# A nanobody against a YlxR domain

The site on this YlxR domain-containing protein, from an unclassified Chloroflexota bacterium, poses a mixed chemical problem. Arginines and lysines surround exposed backbone and small nonpolar patches, so a binder must compensate for the water it displaces from charged and polar groups. The structures and outcomes here are all computed, with nothing measured.

Target: MPQKRTPIRTCVGCGAERAKRELVRIVRTPEGTVVADATGKRSGRGAYLDPSPDCLDKGLAGGKLDHALDLQTPIAEEDRARLEEDVRRLAEERKKVLEIRR

Starting nanobody: QVKLQESGGGLVQPGGSLRLSCASSVPLDESFKMGWYRQAPGKQRELVAGISSGGTPNYADSVKGRFTISRDDAKNTVFLQMNSLTTEDTAVYYCNAIRREGRDNDAYWGQGTQVTVSS

Computed backbone of the complex, before any changes:
């Protein structure tokens, strides 16, 4: 039985391999801001994260996300706060989609 | 997929040295940035050293002057030379690879190698 092919990416926080559509792209924009990219269409250097507060915390800890995004300076406080809010929102939206499919 | 295997860990006395190796299952080229992380008991995993595709290293403050990261792309291997070890360096050490894939990076991790510094 043929299966749908989906690109595989690795969560920067926990290292788990997931289908790309199950992860959130985190992007360093050309202007230097770090944002969650829900559509995957934002310009800039990206990395992937499981949409959970735990994985965001792991990604922020020890410079893992900084390393993945090739940052030269720490993520700005306002960007960090926005990431936390956006990841929680996206995690809730993802949970709703999965419940509907069940 | 990229698989990474660490080796060279072990038990060492304070003041001693160890050299860790990380073998990659695929060729390392200009698309790869490599790094070493460590995790001590009860603590979060932290960056120890990174090395760019061009060979430029960066270090955590706690290891500067004592640790040296290097890469040998011909052998698909990254090294961490650890000198002047203290008990605070006791941890599981993990190899990390970041592969550039278009505009995105993908991260890979090894299984880790234990380093124990004890008299």
């Amino acid at each position: 039985m043929p299966q749908k092919r989906t690109p595989i990416r690795t969560c920067v926080g926990c290292g788990a391999e997931r289908a790309k559509r199950e992860l959130v792209r985190i992007v360093r924009t050309p202007e230097g801001t770090v944002v969650a990219d829900a559509t995957g269409k934002r310009s800039g250097r990206g990395a992937y994260l499981d949409p959970s507060p735990d994985c965001l915390d792991k990604g922020l800890a020890g410079g893992k996300l900084d390393h993945a995004l090739d940052l030269q300076t720490p993520i700005a406080e306002e960007d960090r706060a926005r990431l936390e809010e956006d990841v929680r929102r996206l995690a809730e939206e993802r949970k709703k989609v999965l419940e509907i499919r069940r | 997929q990229v698989k990474l295997q660490e080796s060279g860990g072990g038990l060492v006395q304070p003041g001693g040295s160890l050299r860790l190796s990380c073998a990659s299952s695929v060729p390392l080229d200009e698309s790869f940035k490599m790094g070493w992380y460590r995790q001590a008991p009860g603590k979060q995993r932290e960056l120890v050293a990174g090395i760019s595709s061009g060979g430029t290293p960066n270090y955590a403050d706690s290891v500067k002057g004592r640790f040296t990261i290097s890469r040998d792309d011909a052998k698909n291997t990254v090294f961490l030379q650890m000198n002047s070890l203290t008990t605070e360096d006791t941890a599981v050490y993990y190899c990390n690879a970041i592969r550039r894939e278009g505009r995105d990076n993908d991260a890979y991790w090894g299984q880790g190698t234990q380093v124990t510094v004890s008299s």

Numbering is sequential along each chain and follows no antibody scheme. Replacements are always in the binder, and each variant is compared with the parent, the best design so far.

## CDR3 along the basic face

The first variant combines Ile98→Thr and Arg103→Leu. Ile98 rests against target His67 and Ala68, while Arg103 hydrogen-bonds to target Gly40, Arg42, Arg45 and Gly46. Predicted affinity shows a large decline from the parent, and no reliable pose emerges. Lost nonpolar packing or lost hydrogen bonds could be responsible.

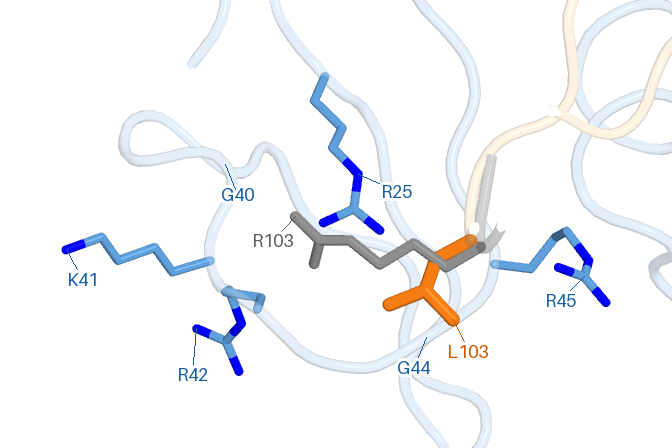
Arg103→Leu, with the old side chain gray, the new one orange and target residues blue, including Arg25, Gly40, Arg42 and Arg45. Only one of the repeated predictions is pictured each time, with dashes for its possible hydrogen bonds; the text goes by what most predictions agree on, which may be fewer bonds.

Next come Asp106→Glu and Ala107→Tyr. Both original residues hydrogen-bond to target Thr10, and Asp106 also touches target Arg9. The pair is estimated to diminish binding. Glu106 forms a salt bridge with Arg9 but loses the Thr10 bond, which may outweigh Tyr107's new packing against target Thr10, Val12 and Ala68.

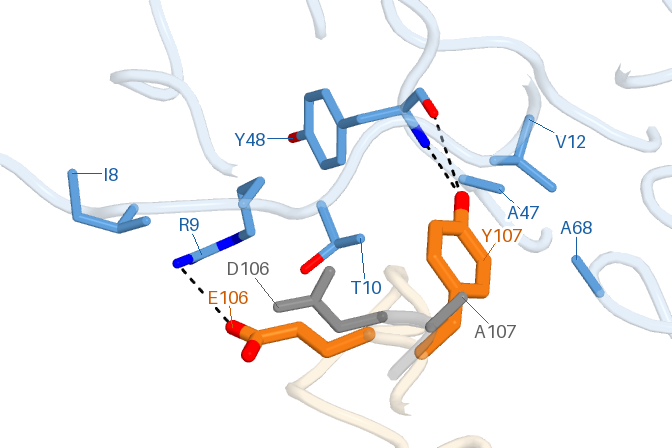
Asp106→Glu and Ala107→Tyr near target Arg9, Thr10, Val12 and Ala68.

Arg100→Glu reverses a positive charge that lies against target Arg45. Predicted affinity goes down. Glu100 does form a salt bridge with that arginine, but contacts with target Asp70, His67 and Arg25 are lost elsewhere, suggesting that the new pairing shifts the fit.

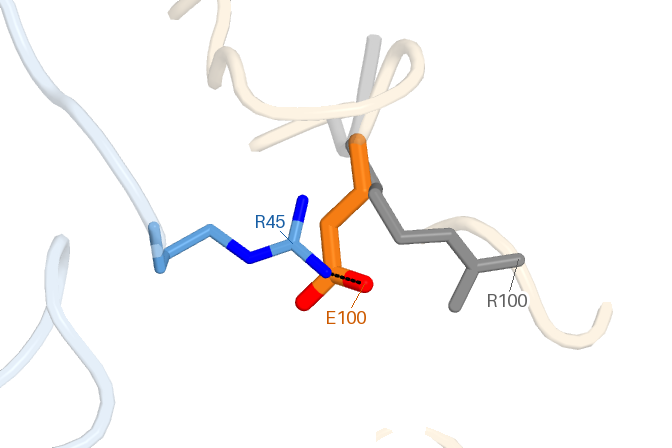
Arg100→Glu beside target Arg45.

Arg103→Asn comes with Asn105→Met. Arg103 makes its hydrogen bonds close to the like-charged target Arg25, and Asn105 contacts target Arg45, Gly46 and Ala68. Modelled recognition is better, and this variant becomes the parent. Both new residues keep their backbone bonds to Gly46, with Asn103 lying against target Gly44 and Met105 against Gly46. Relief of charge repulsion may help, though neither replacement can be credited alone.

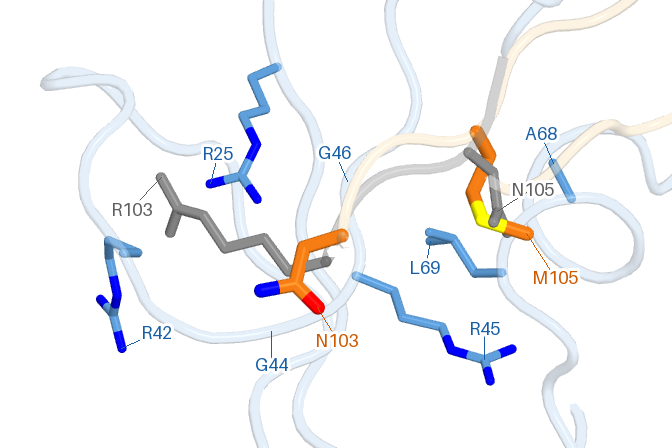
Arg103→Asn and Asn105→Met near target Arg25, Gly44, Gly46 and Ala68.

Asp29→Asn changes a CDR1 residue with no steady target contact, while the accompanying Ile98→Val shortens a side chain touching target Ala68. The binder is now predicted to bind much more weakly, without a dependable pose. Both variants that shrink Ile98 fare badly, hinting that its bulk matters, but each carries another replacement.

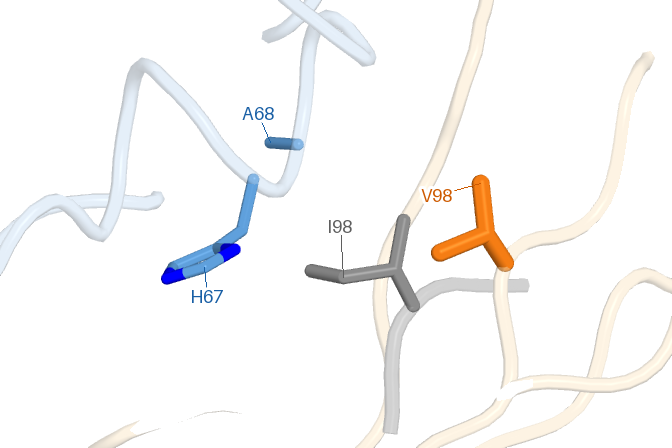
Ile98→Val beside target His67 and Ala68.

Asn103→Asp puts a negative charge on the residue contacting target Gly44 and Gly46. Computed affinity falls far below the parent's, and the complex cannot be placed with confidence. The shape hardly changes, so the neutral amide seems to matter, despite the basic surroundings.

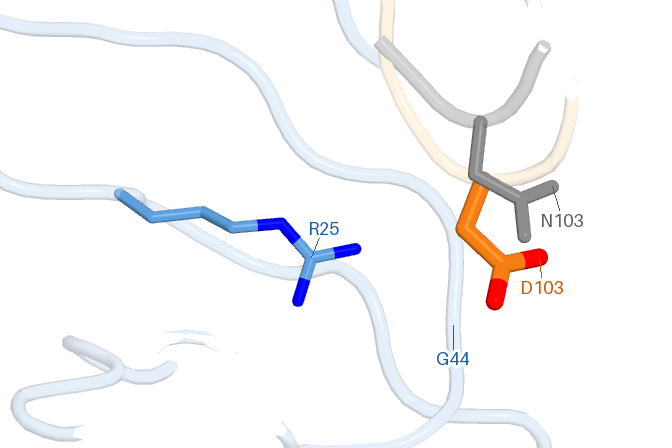
Asn103→Asp near target Arg25 and Gly44.

## Around the target's His67 helix

Gly35→His in CDR1 is paired with Asp106→Thr. Gly35 only grazes target His67, whereas Asp106 now has a salt bridge to target Arg9 and hydrogen bonds to target Thr10. The calculation has binding greatly diminished and yields no trustworthy pose. Crowding at the helix and loss of the carboxylate are both plausible causes.

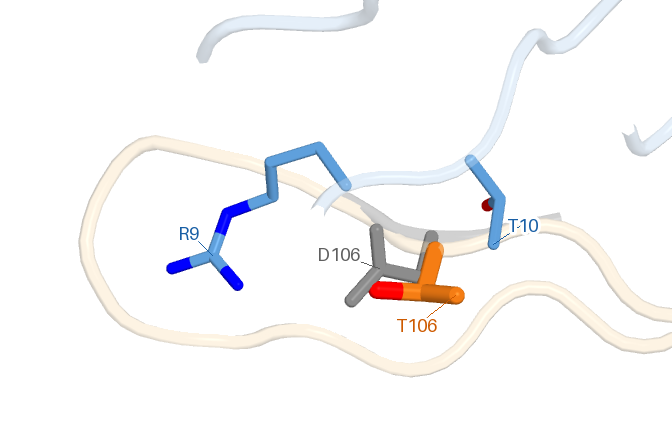
Asp106→Thr, overlaid on the parent's pose, with target Arg9 and Thr10.

Gly35→Asn alone adds a side chain at that glancing contact with target His67. Predicted affinity drops steeply, leaving the pose uncertain. There may be little room here, or the backbone may need glycine's conformational freedom.

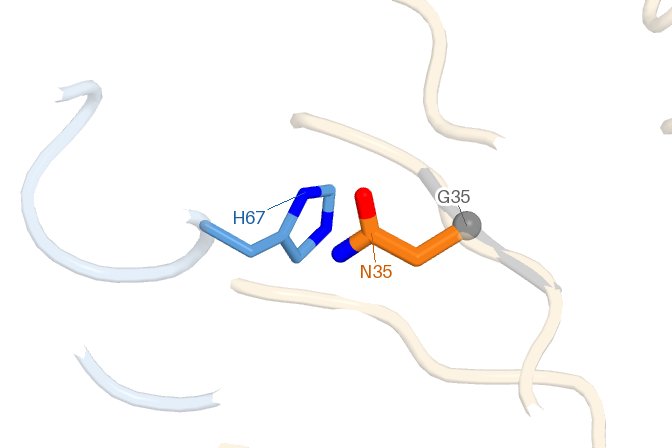
Gly35→Asn, overlaid on the parent's pose, with target His67.

Lys33→Arg and Gly35→Ala both lie in CDR1. Gly35 borders target His67, while Lys33 leans on that histidine, hydrogen-bonds to its backbone and forms a salt bridge with target Asp70. Modelled recognition is far poorer, with no convincing pose. The charge is conserved, so arginine's broader tip or alanine's methyl may fit badly.

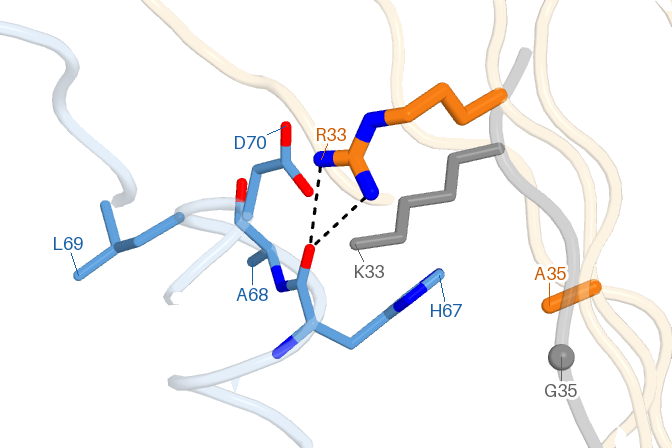
Lys33→Arg and Gly35→Ala near target His67 and Asp70.

Lys33→His alone alters the partner of target His67 and Asp70. This binder is expected to bind far more weakly, and its placement is unresolved. Histidine, shorter and mostly neutral, probably cannot reproduce lysine's reach and charge.

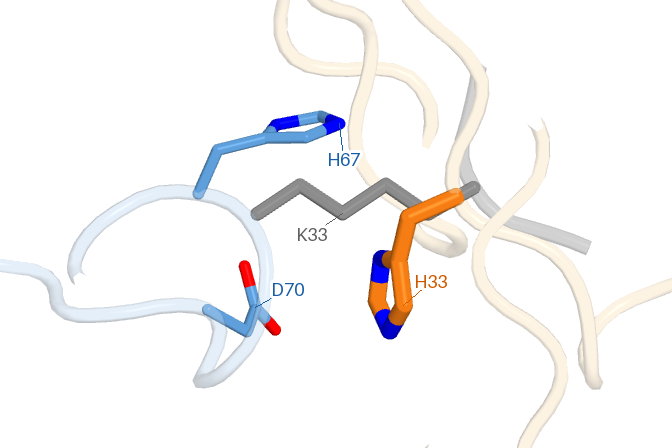
Lys33→His beside target His67 and Asp70.

Asn96→Ile, at the base of CDR3, replaces an amide that just brushes target His67. The predicted result is a large decline, with no reliable pose. So light a contact does not explain it, though asparagine might support the loop's shape.

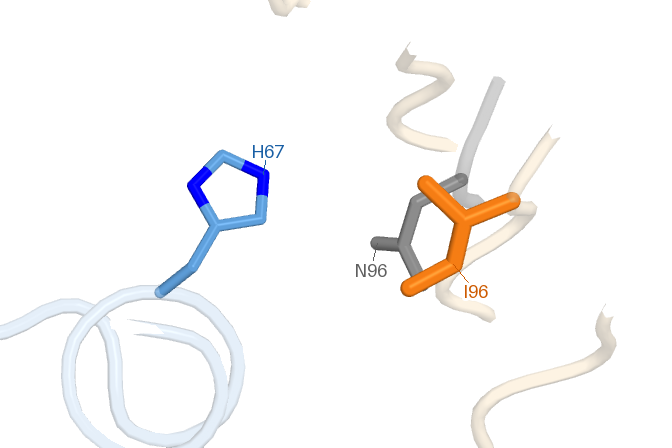
Asn96→Ile beside target His67.

## CDR3 against the target's strands

Asp104→Glu comes with Ala107→Val. Asp104 forms salt bridges with target Arg9, Lys20 and Arg25 and hydrogen-bonds to target Tyr48, while Ala107 contacts target Thr10 and Val12. Together the replacements are estimated to weaken binding. Val107 adds packing against Thr10, but Glu104 loses Arg9, as does binder Glu101. The longer acid may sit out of register.

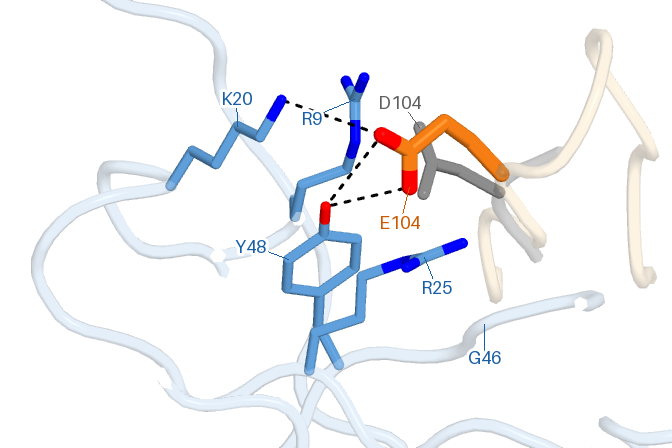
Asp104→Glu among target Arg9, Lys20, Arg25 and Tyr48.

Asn103→Ala trims the residue lying against target Gly44. Predicted affinity goes down sharply. The backbone bond to target Gly46 survives, but the Gly44 contact disappears. Taken with the aspartate result, this suggests that asparagine offers more than the absence of positive charge.

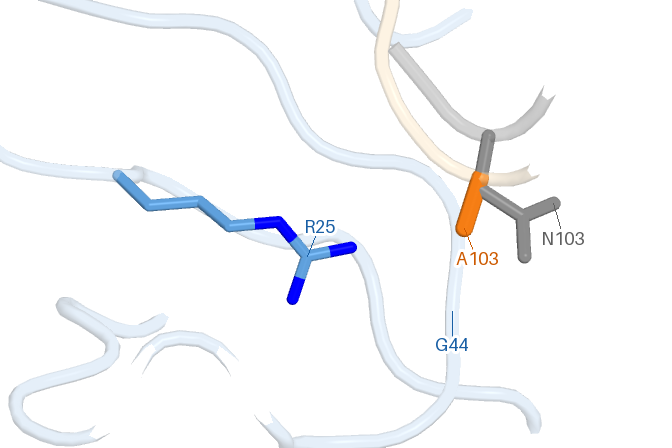
Asn103→Ala near target Arg25 and Gly44.

Gly35→Lys and Met105→Ile change residues next to target His67 and Gly46, respectively. Computed recognition is much poorer. Ile105 keeps its Gly46 contacts and reaches target Arg45, but Lys35 finds no steady partner and binder Lys33 loses His67. The other Gly35 variants make the new lysine the likelier cause.

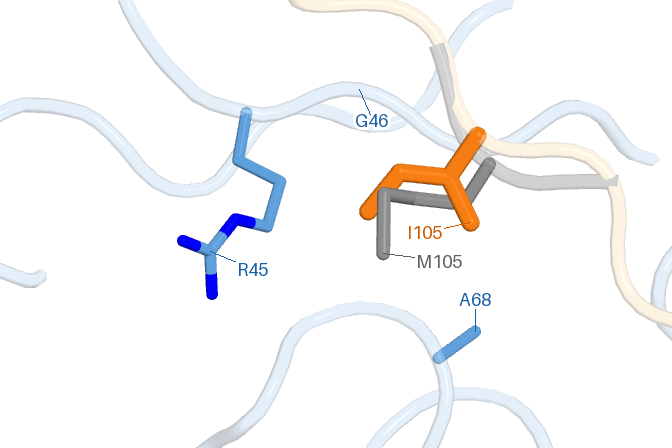
Met105→Ile near target Arg45, Gly46 and Ala68.

Asp106→Asn neutralizes the acid engaging target Arg9 and Thr10. The binder is predicted to hold the target more weakly. Asn106 still touches Arg9 and bonds to the Thr10 backbone, but the salt bridge and the bond to the threonine side chain are gone, which likely accounts for the drop.

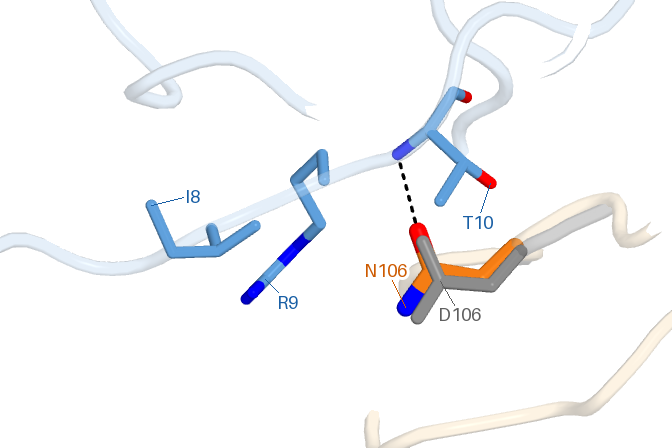
Asp106→Asn beside target Ile8, Arg9 and Thr10.

Met105→Val shortens the residue that lies against target Gly46 and pairs with its backbone. Predicted affinity shows a large improvement, and this variant becomes the parent. Val105 keeps the backbone bond and settles against target Ala47, while binder Asp104 gains packing and a hydrogen bond with Gly46. A compact, β-branched side chain favors an extended backbone and may let the loop sit closer. Isoleucine is also β-branched, but its effect is obscured by Gly35→Lys.

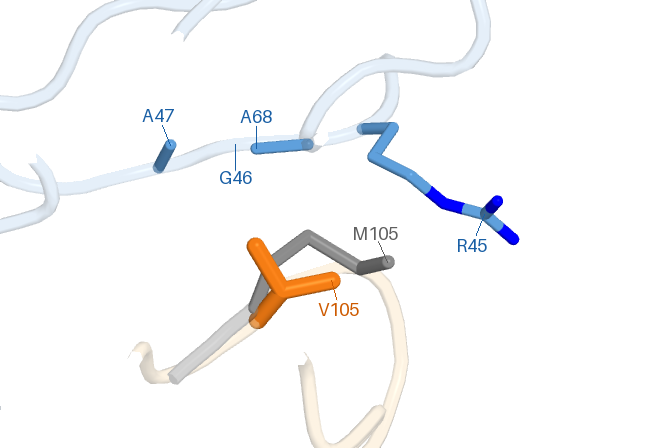
Met105→Val near target Arg45, Gly46, Ala47 and Ala68.

## The base of CDR3 and neighboring CDR1

Asn96→Thr is combined with Ala107→Tyr. Asn96 skims target His67, and Ala107 contacts target Thr10 and Val12. Estimated binding is greatly diminished. Tyr107 gains a hydrogen bond to His67 and touches target Ala68, but Thr96 has no steady contact, and binder framework residue Leu47 loses target Gly62 and His67. Either replacement may displace the framework from the helix.

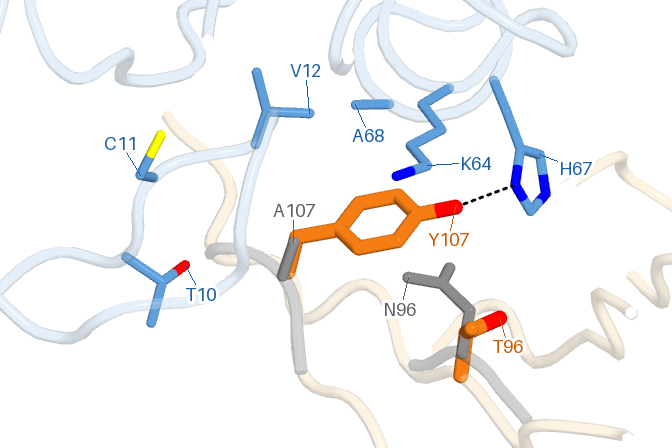
Asn96→Thr and Ala107→Tyr near target Thr10, Val12, His67 and Ala68.

Ser31→Asn changes a CDR1 residue with no consistent target partner. Predicted affinity stays about the same, and the parent is kept. Asn31 finds no partner either, presumably because it lies outside the interface.

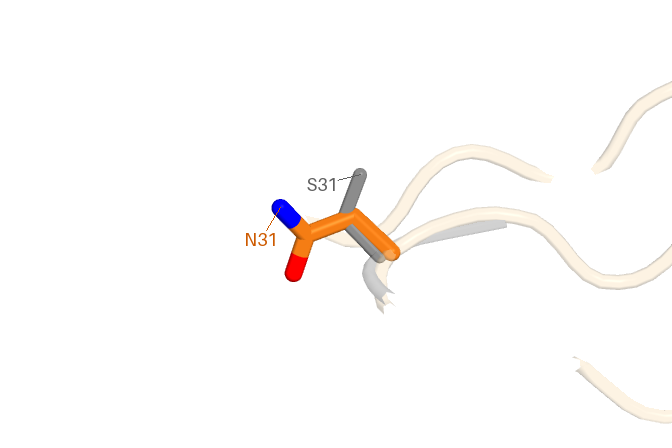
Ser31→Asn, with no target residue close enough to draw.

Lys33→His is paired with Asp104→Leu. Lys33 engages target His67 and Asp70, and Asp104 engages target Arg9, Arg25, Gly46 and Tyr48. Modelled recognition is far poorer, and no credible pose is found. Leucine cannot make the acid's salt bridges, but Lys33→His is very damaging alone, so leucine's share is unknown.

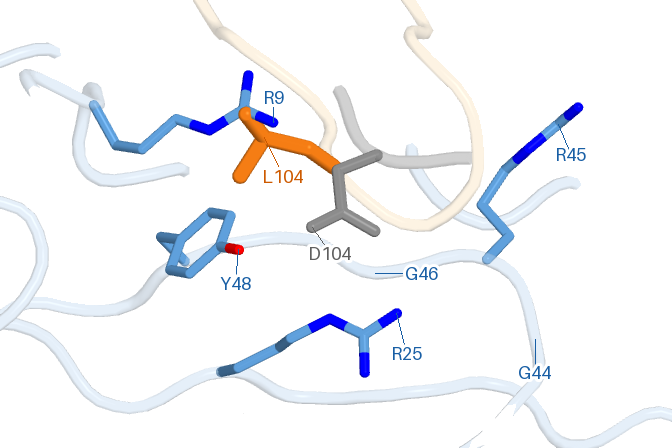
Asp104→Leu, overlaid on the parent's pose, with target Arg9, Arg25, Gly46 and Tyr48.

## The whole interface

The best design carries Arg103→Asn and Asn105→Val relative to the start. It has a confidently modelled interface and is predicted to bind far better than the starting nanobody.

Final nanobody: QVKLQESGGGLVQPGGSLRLSCASSVPLDESFKMGWYRQAPGKQRELVAGISSGGTPNYADSVKGRFTISRDDAKNTVFLQMNSLTTEDTAVYYCNAIRREGNDVDAYWGQGTQVTVSS

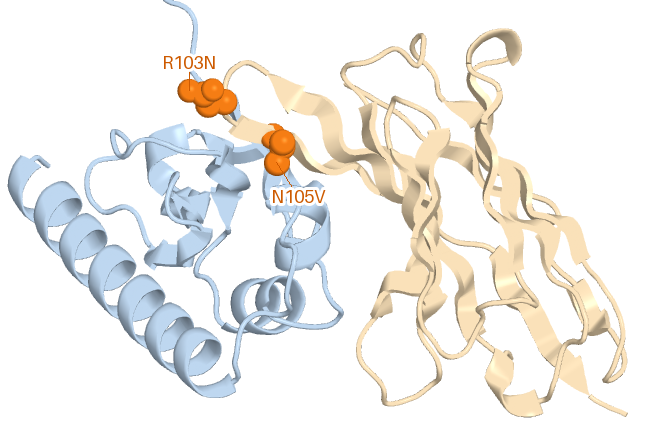
The final complex, with the target pale blue, the binder pale orange and the side chains that differ from the start as orange spheres.

The predictions favor a CDR3 whose backbone hydrogen-bonds to target Gly46 and Thr10, with a neutral asparagine at 103 and a compact valine at 105. Short acids suit the basic face, with binder Asp104 meeting target Arg9, Arg25 and Tyr48, and binder Asp106 meeting target Arg9 and Thr10. Along the helix, they favor binder Lys33 reaching target His67 and Asp70, a nonpolar Ile98, and retention of Gly35 and Asn96, with framework Tyr37, Leu47 and Trp109 adding packing.

They argue against any side chain at binder position 35, and against adding acids simply because the target is basic, since both Glu100 and Asp103 lower predicted affinity. Longer acids at 104 or 106 and larger residues at 107 also look unfavorable, although these appear only alongside other replacements.